Designing a minibinder for a bacterial Appr-1-p processing domain

A phenylalanine on an exposed strand marks the middle of this site, flanked by helices bearing leucines and an isoleucine. The target is a bacterial Appr-1-p processing domain-containing protein. All structures and changes in binding described here are computed, not measured.

Target: MTTGGLLSARYVIHTVGPVWRGGEKGEPDILGSCYRNCLRLAAEKGLQSIAFPSIGTGAYGYPVEEAAPVALSAVATFLRKEKKAPGLVRFVLFNVETLRAYHEAIEVL

Starting binder: SDVKILKEPFTDPEELIEALRKLGVDLDKLSEEDLEELVKVIEEARKKGKKPKIVVLDGVIIDIVVAEE

Predicted complex (target, then binder):
């Protein structure tokens, strides 16, 4: 599907993350897989950039402090192994609390 | 993994591009539109009195922003 002459090599992610049930039902592994699967698709399609929300941390209840390191670790692991990855990965976050969690996770990555 | 943070203010796109290259970014993987948007993010952060923070991980730009509105 194309969006006309303004088509960028960028996709907005609509994947569904896990419902948070305390963290012992495999939620971290499922969340990491969401990011890795989207990145794999982006690389296969030759996208130059991809944008994510913080998957799972809205209505599905995933705590931001738990989700941020999972998301960033999944991205880092993928980028280490995949040369065809997009040149830009963007996280578009809902609020400042989520932003803070992601910044803290970056520093220990 | 190598996390690198771009902290210096930039006045034009040529300075930003050179700094990104020094951090290991493969500029051929970036669209002109993505670069323009990145400049806007840096300028918005600067207008709010904050130092812009651009994260580079294994040659890929990681851009973390709060949605407007």
């Amino acid at each position: 599907m194309t969006t006309g002459g303004l088509l960028s090599a960028r996709y907005v992610i609509h994947t569904v993350g896990p419902v948070w049930r305390g963290g012992e039902k495999g939620e971290p592994d499922i969340l990491g897989s969401c990011y890795r699967n989207c990145l794999r698709l982006a690389a296969e399609k030759g996208l130059q950039s991809i944008a994510f929300p913080s998957i799972g941390t809205g209505a599905y209840g995933y705590p931001v402090e738990e989700a941020a390191p999972v998301a960033l670790s999944a991205v880092a692991t993928f980028l280490r192994k995949e040369k065809k990855a997009p040149g830009l990965v963007r996280f578009v976050l809902f609020n400042v609390e989520t932003l803070r969690a992601y910044h803290e996770a970056i520093e220990v990555l | 993994s190598d996390v690198k943070i771009l902290k210096e203010p930039f006045t034009d796109p040529e300075e930003l591009i050179e700094a990104l290259r020094k951090l290991g970014v493969d500029l051929d993987k970036l669209s002109e539109e993505d670069l323009e948007e990145l400049v806007k993010v840096i300028e918005e952060a600067r207008k709010k009195g904050k130092k812009p923070k651009i994260v580079v991980l294994d040659g890929v730009i990681i851009d973390i922003v709060v949605a407007e509105e």

That phenylalanine is Phe91. The binder's second strand runs alongside it, forming backbone hydrogen bonds from Gly87 to Leu93. Each candidate is compared with the parent sequence, the best design up to that point. Mutations are always in the binder, and three-letter names denote target residues unless assigned to the binder.

The first candidate changes aspartate 34 to glutamate in the second helix, where the aspartate forms a salt bridge with Arg10, hydrogen-bonds to Ser49 and touches Leu88. This is predicted to diminish binding and is dropped. Glutamate keeps only the Ser49 bond, so its extra length probably misplaces the charge.

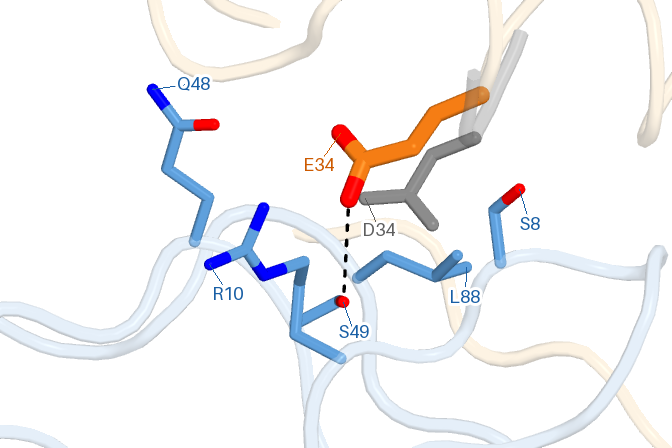
Aspartate 34 to glutamate near Arg10, Ser49 and Leu88, with the old side chain gray, the new one orange and target residues blue. The close-ups each come from a single predicted structure, whose polar contacts are dashed; only those that persist from model to model count as bonds in the text.

Next comes isoleucine 61 to valine, at a second-strand position that bonds to the backbone of Gly87 and Val89 and rests against Leu88. The candidate scores level with the parent sequence, which stays. Valine preserves all these contacts, suggesting that the extra methyl group is dispensable.

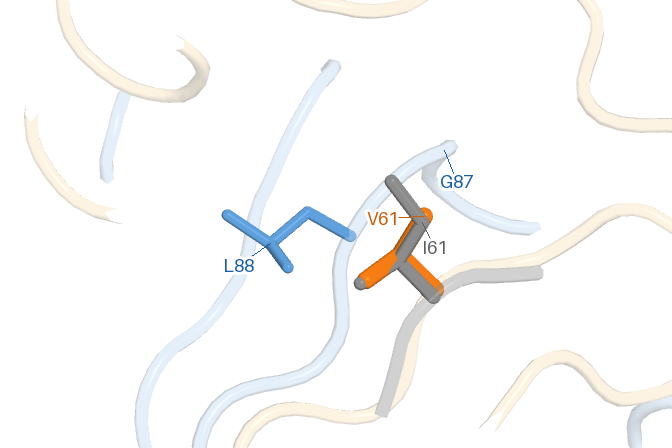
Isoleucine 61 to valine beside Gly87 and Leu88.

Further along, valine 65 to histidine replaces a residue that pairs with the backbone of Phe91 and Leu93 and leans on Val92. This is predicted to boost binding and becomes the parent sequence. Histidine makes the same contacts, leaving the gain without a local explanation. Among several shifts elsewhere, the binder's Asp2 gains a salt bridge with Arg80.

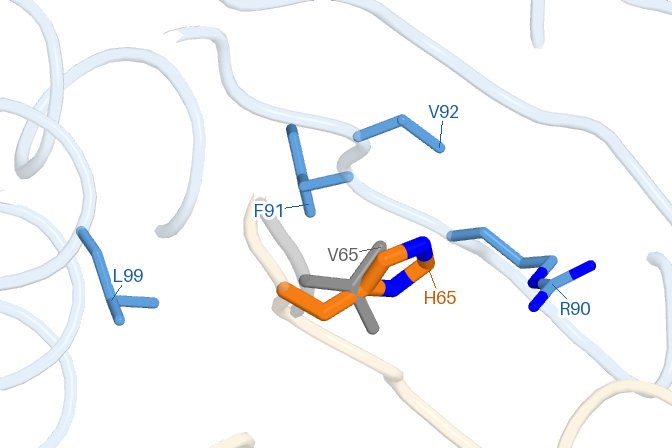
Valine 65 to histidine beside Arg90, Phe91 and Val92.

Lysine 51 to proline arrives with aspartate 63 to glutamate. The loop lysine grazes His103, while the strand aspartate pairs with Val89 and Phe91 and meets Arg90 through packing and a salt bridge. The candidate ranks better, and both mutations carry forward. Proline lightly brushes Leu99 and His103, glutamate keeps the backbone bonds and salt bridge, and the binder's Lys50 now reaches Val96. Proline may stiffen the loop, but the two effects cannot be separated.

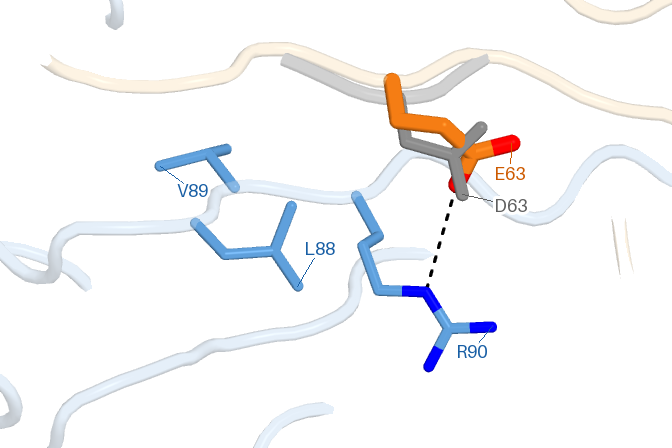
Aspartate 63 to glutamate near Leu88, Val89 and Arg90.

Isoleucine 61 to valine returns in this new background, where isoleucine still contacts Gly87, Leu88 and Val89. Predicted binding is essentially unchanged, and the parent sequence stands. Valine, also β-branched and suited to strands, again reproduces the contacts.

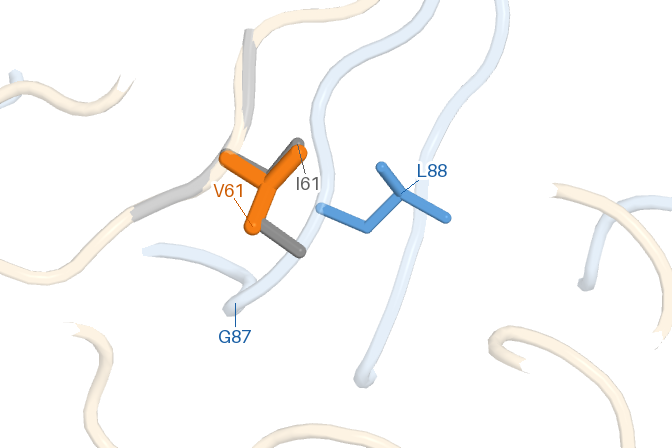
Isoleucine 61 to valine next to Gly87 and Leu88.

Another candidate combines leucine 38 to isoleucine, leucine 57 to isoleucine and isoleucine 61 to valine. Helical position 38 has no lasting target contact, 57 in the first strand lies against Ala76 and Leu79, and 61 sits by Leu88. The set ranks about the same and is not kept. The binder's Ile38 reaches Leu88 and the other two retain their partners, though its Lys53 loses a salt bridge with Glu107. These similar hydrophobic shapes appear to be tolerated.

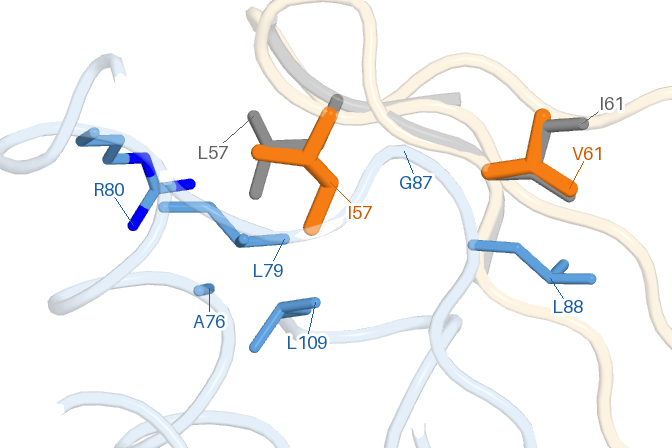
Isoleucine 61 to valine and leucine 57 to isoleucine, with Ala76, Leu79, Gly87 and Leu88.

Lysine 50 to methionine, valine 60 to glutamine and isoleucine 64 to asparagine are tried together. The lysine touches Val96, the valine Leu79 and Gly87, and the isoleucine Phe91, Leu93 and Tyr102. The candidate scores far below the parent sequence and is discarded. No reliable bound arrangement emerges, so new contacts cannot be read. Placing polar amides against hydrophobic surface is a plausible cause, although no single mutation can be blamed.

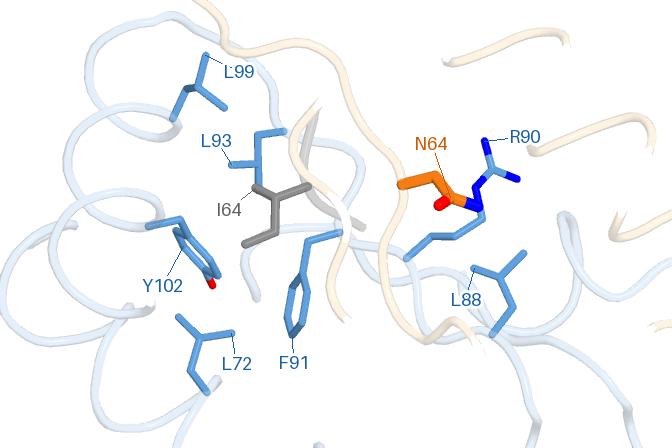
Isoleucine 64 to asparagine, overlaid on the parent sequence's pose, near Phe91, Leu93 and Tyr102.

The next set is aspartate 58 to lysine, isoleucine 61 to valine and glutamate 63 to phenylalanine. The loop aspartate only skims Leu79 and Arg80, the isoleucine rests on Leu88, and the glutamate forms a salt bridge with Arg90. Together they are predicted to boost binding, and all three enter the parent sequence. Lysine lies against Leu79 and Arg80, presumably using its long hydrocarbon stem, and valine keeps its predecessor's contacts. Phenylalanine retains the backbone bonds without the salt bridge, while the binder's His65 now hydrogen-bonds to Arg90. Since valine alone was neutral, positions 58 and 63 are the likelier contributors.

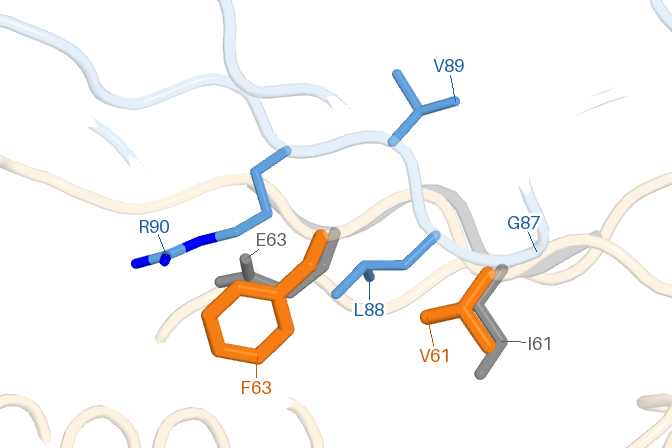
Glutamate 63 to phenylalanine and isoleucine 61 to valine along Gly87, Leu88, Val89 and Arg90.

Glutamate 37 to isoleucine is then joined by valine 60 to leucine and isoleucine 64 to glutamate. The helical glutamate forms a salt bridge with Arg90, the valine touches Leu79 and Gly87, and the isoleucine nestles among Phe91, Leu93, Tyr102 and Ile106. This candidate ranks far worse and is rejected. Its placement on the target is too uncertain to assign contacts. Burying a charge at 64 is probably costly, though position 60 changes in both of the sets that alter 64 and may share responsibility.

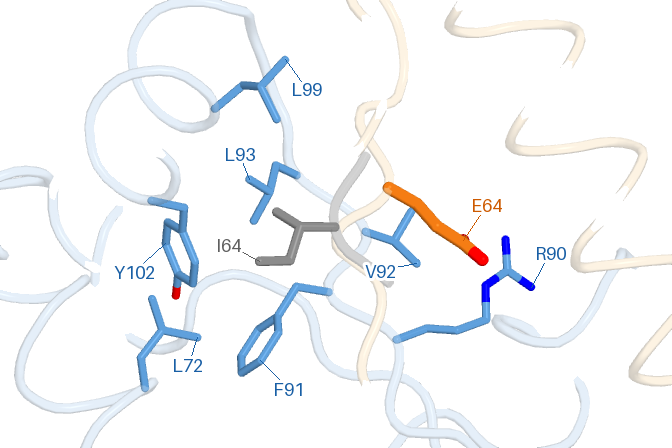
Isoleucine 64 to glutamate, superimposed on the parent sequence's pose, near Phe91, Leu93 and Tyr102.

In the loops, one candidate makes aspartate 28 to asparagine, lysine 29 to asparagine and glutamate 68 to tyrosine. The aspartate brushes Gln48, the lysine brushes Gln48, Lys83, Ala85 and Gly87, and the glutamate has no persistent partner. It scores on a par with the parent sequence and is set aside. The asparagines make only glancing contact and tyrosine finds no steady hold, consistent with peripheral positions.

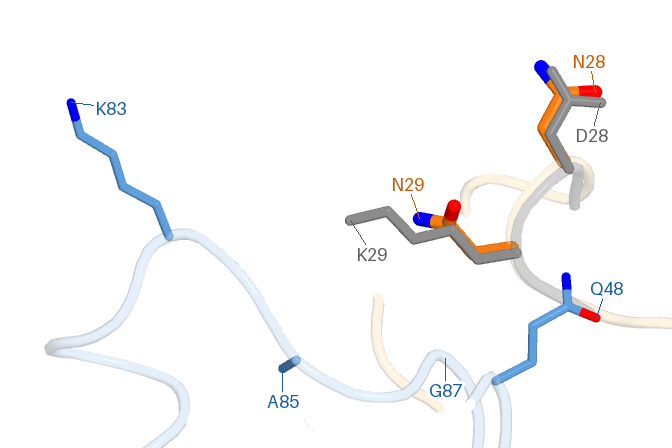
Lysine 29 to asparagine and aspartate 28 to asparagine near Gln48, Lys83, Ala85 and Gly87.

On the first strand, lysine 53 to glutamate accompanies leucine 57 to methionine. The lysine rests on His103 and the leucine on Ala76 and Leu79. Predicted binding holds steady, so neither is adopted. Glutamate adds a hydrogen bond to His103 and contact with Ile106, while methionine extends to Arg80. The binder's Ile62 loses touch with Leu79, perhaps offsetting these additions.

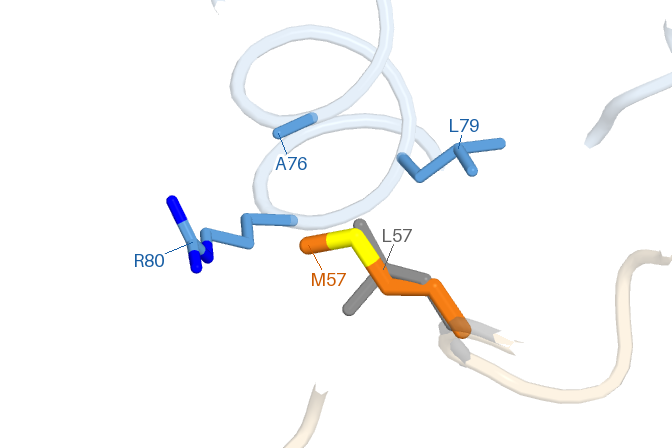
Leucine 57 to methionine beside Ala76, Leu79 and Arg80.

Glutamate 37 to aspartate shortens the helical side chain that forms a salt bridge with Arg90. The ranking is much the same, and the parent sequence remains. Aspartate keeps the bridge, probably because the flexible arginine can accommodate either length.

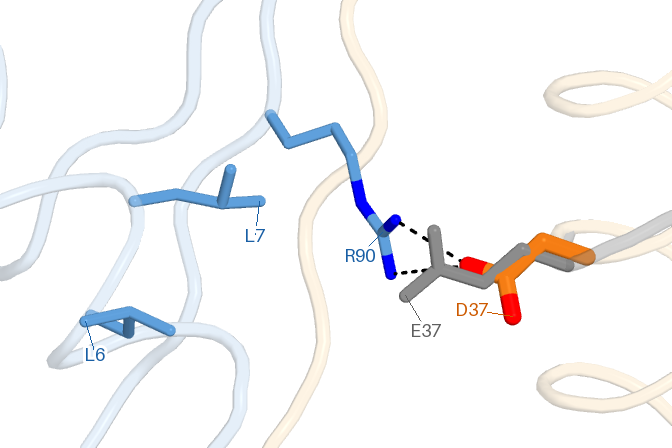
Glutamate 37 to aspartate near Leu6, Leu7 and Arg90.

Lysine 53 to tyrosine puts a ring where the lysine lies against His103. It scores neither above nor below the parent sequence and is not retained. Tyrosine spreads across Leu99, His103 and Ile106 and hydrogen-bonds to His103. As with glutamate here, a broader footprint brings no predicted benefit, and the contacts do not show why.

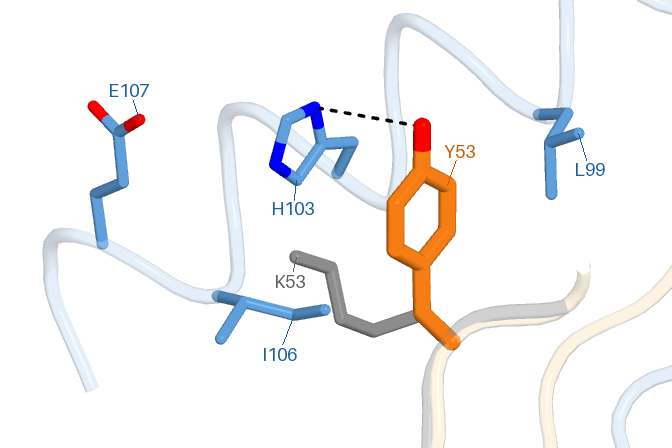
Lysine 53 to tyrosine near Leu99, His103, Ile106 and Glu107.

Glutamate 37 to methionine, lysine 58 to glutamine and glutamate 68 to leucine replace, respectively, a salt-bridge partner of Arg90, a contact with Leu79 and Arg80, and a residue with no stable partner. The combination ranks about equal and is left behind. Methionine lies along Arg90, glutamine keeps the lysine's contacts, and leucine stays unengaged. Position 58 therefore seems not to need a positive charge.

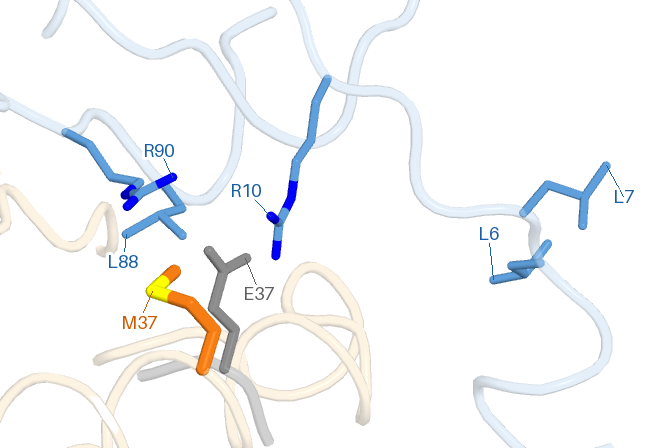
Glutamate 37 to methionine near Arg10, Leu88 and Arg90.

Glutamate 37 to alanine removes the acid facing Arg90 with no other mutation. No appreciable change in binding is predicted, and the parent sequence stays. Alanine scarcely reaches the arginine, implying that this salt bridge contributes little.

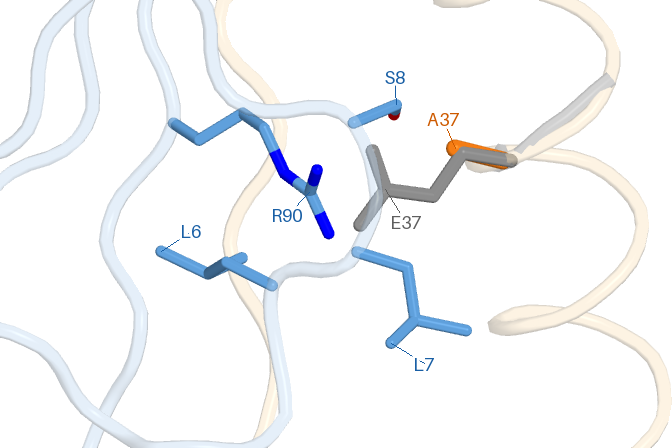
Glutamate 37 to alanine near Leu6, Ser8 and Arg90.

Glutamate 37 to leucine offers Arg90 a hydrophobic neighbor in place of its acidic partner. The candidate scores alongside the parent sequence and is not taken up. Leucine sits against Arg90, while the binder's Leu30 and Asp34 lose some contacts, as they do in the methionine candidate. The position appears largely indifferent to size and charge.

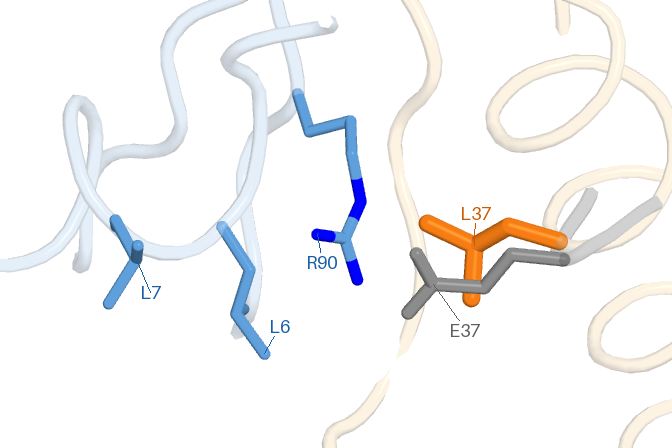
Glutamate 37 to leucine near Leu6, Leu7 and Arg90.

The best design carries Pro51, Lys58, Val61, Phe63 and His65. It ranks far better than the starting binder, and its interface is predicted with confidence.

Final binder: SDVKILKEPFTDPEELIEALRKLGVDLDKLSEEDLEELVKVIEEARKKGKPPKIVVLKGVVIFIHVAEE

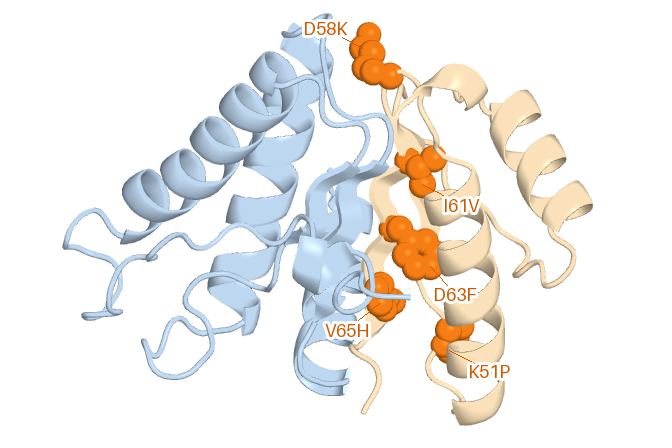
The final complex, with the target pale blue, the binder pale orange and side chains that differ from the start as orange spheres.

The predictions favor a binder strand paired with the target from Gly87 to Leu93 through the backbone of binder positions 61, 63, 65 and 67. Between them, the binder's Val60, Ile62 and Ile64 cover a hydrophobic surface that includes Leu79, Phe91, Tyr102 and Ile106. Keep these nonpolar, and especially avoid polar or charged residues at 64, bearing in mind that the evidence comes from combined mutations.

The modelled preferences elsewhere are histidine over valine at 65, aspartate over glutamate at 34, isoleucine or valine at 61, and a medium-sized hydrophobic residue at 57. Proline at 51, a long side chain at 58 and phenylalanine at 63 are supported only in combinations. Positions 28, 29, 37, 53 and 68 appear permissive, and the predictions give little reason to chase extra contacts there or to preserve a salt bridge with Arg90.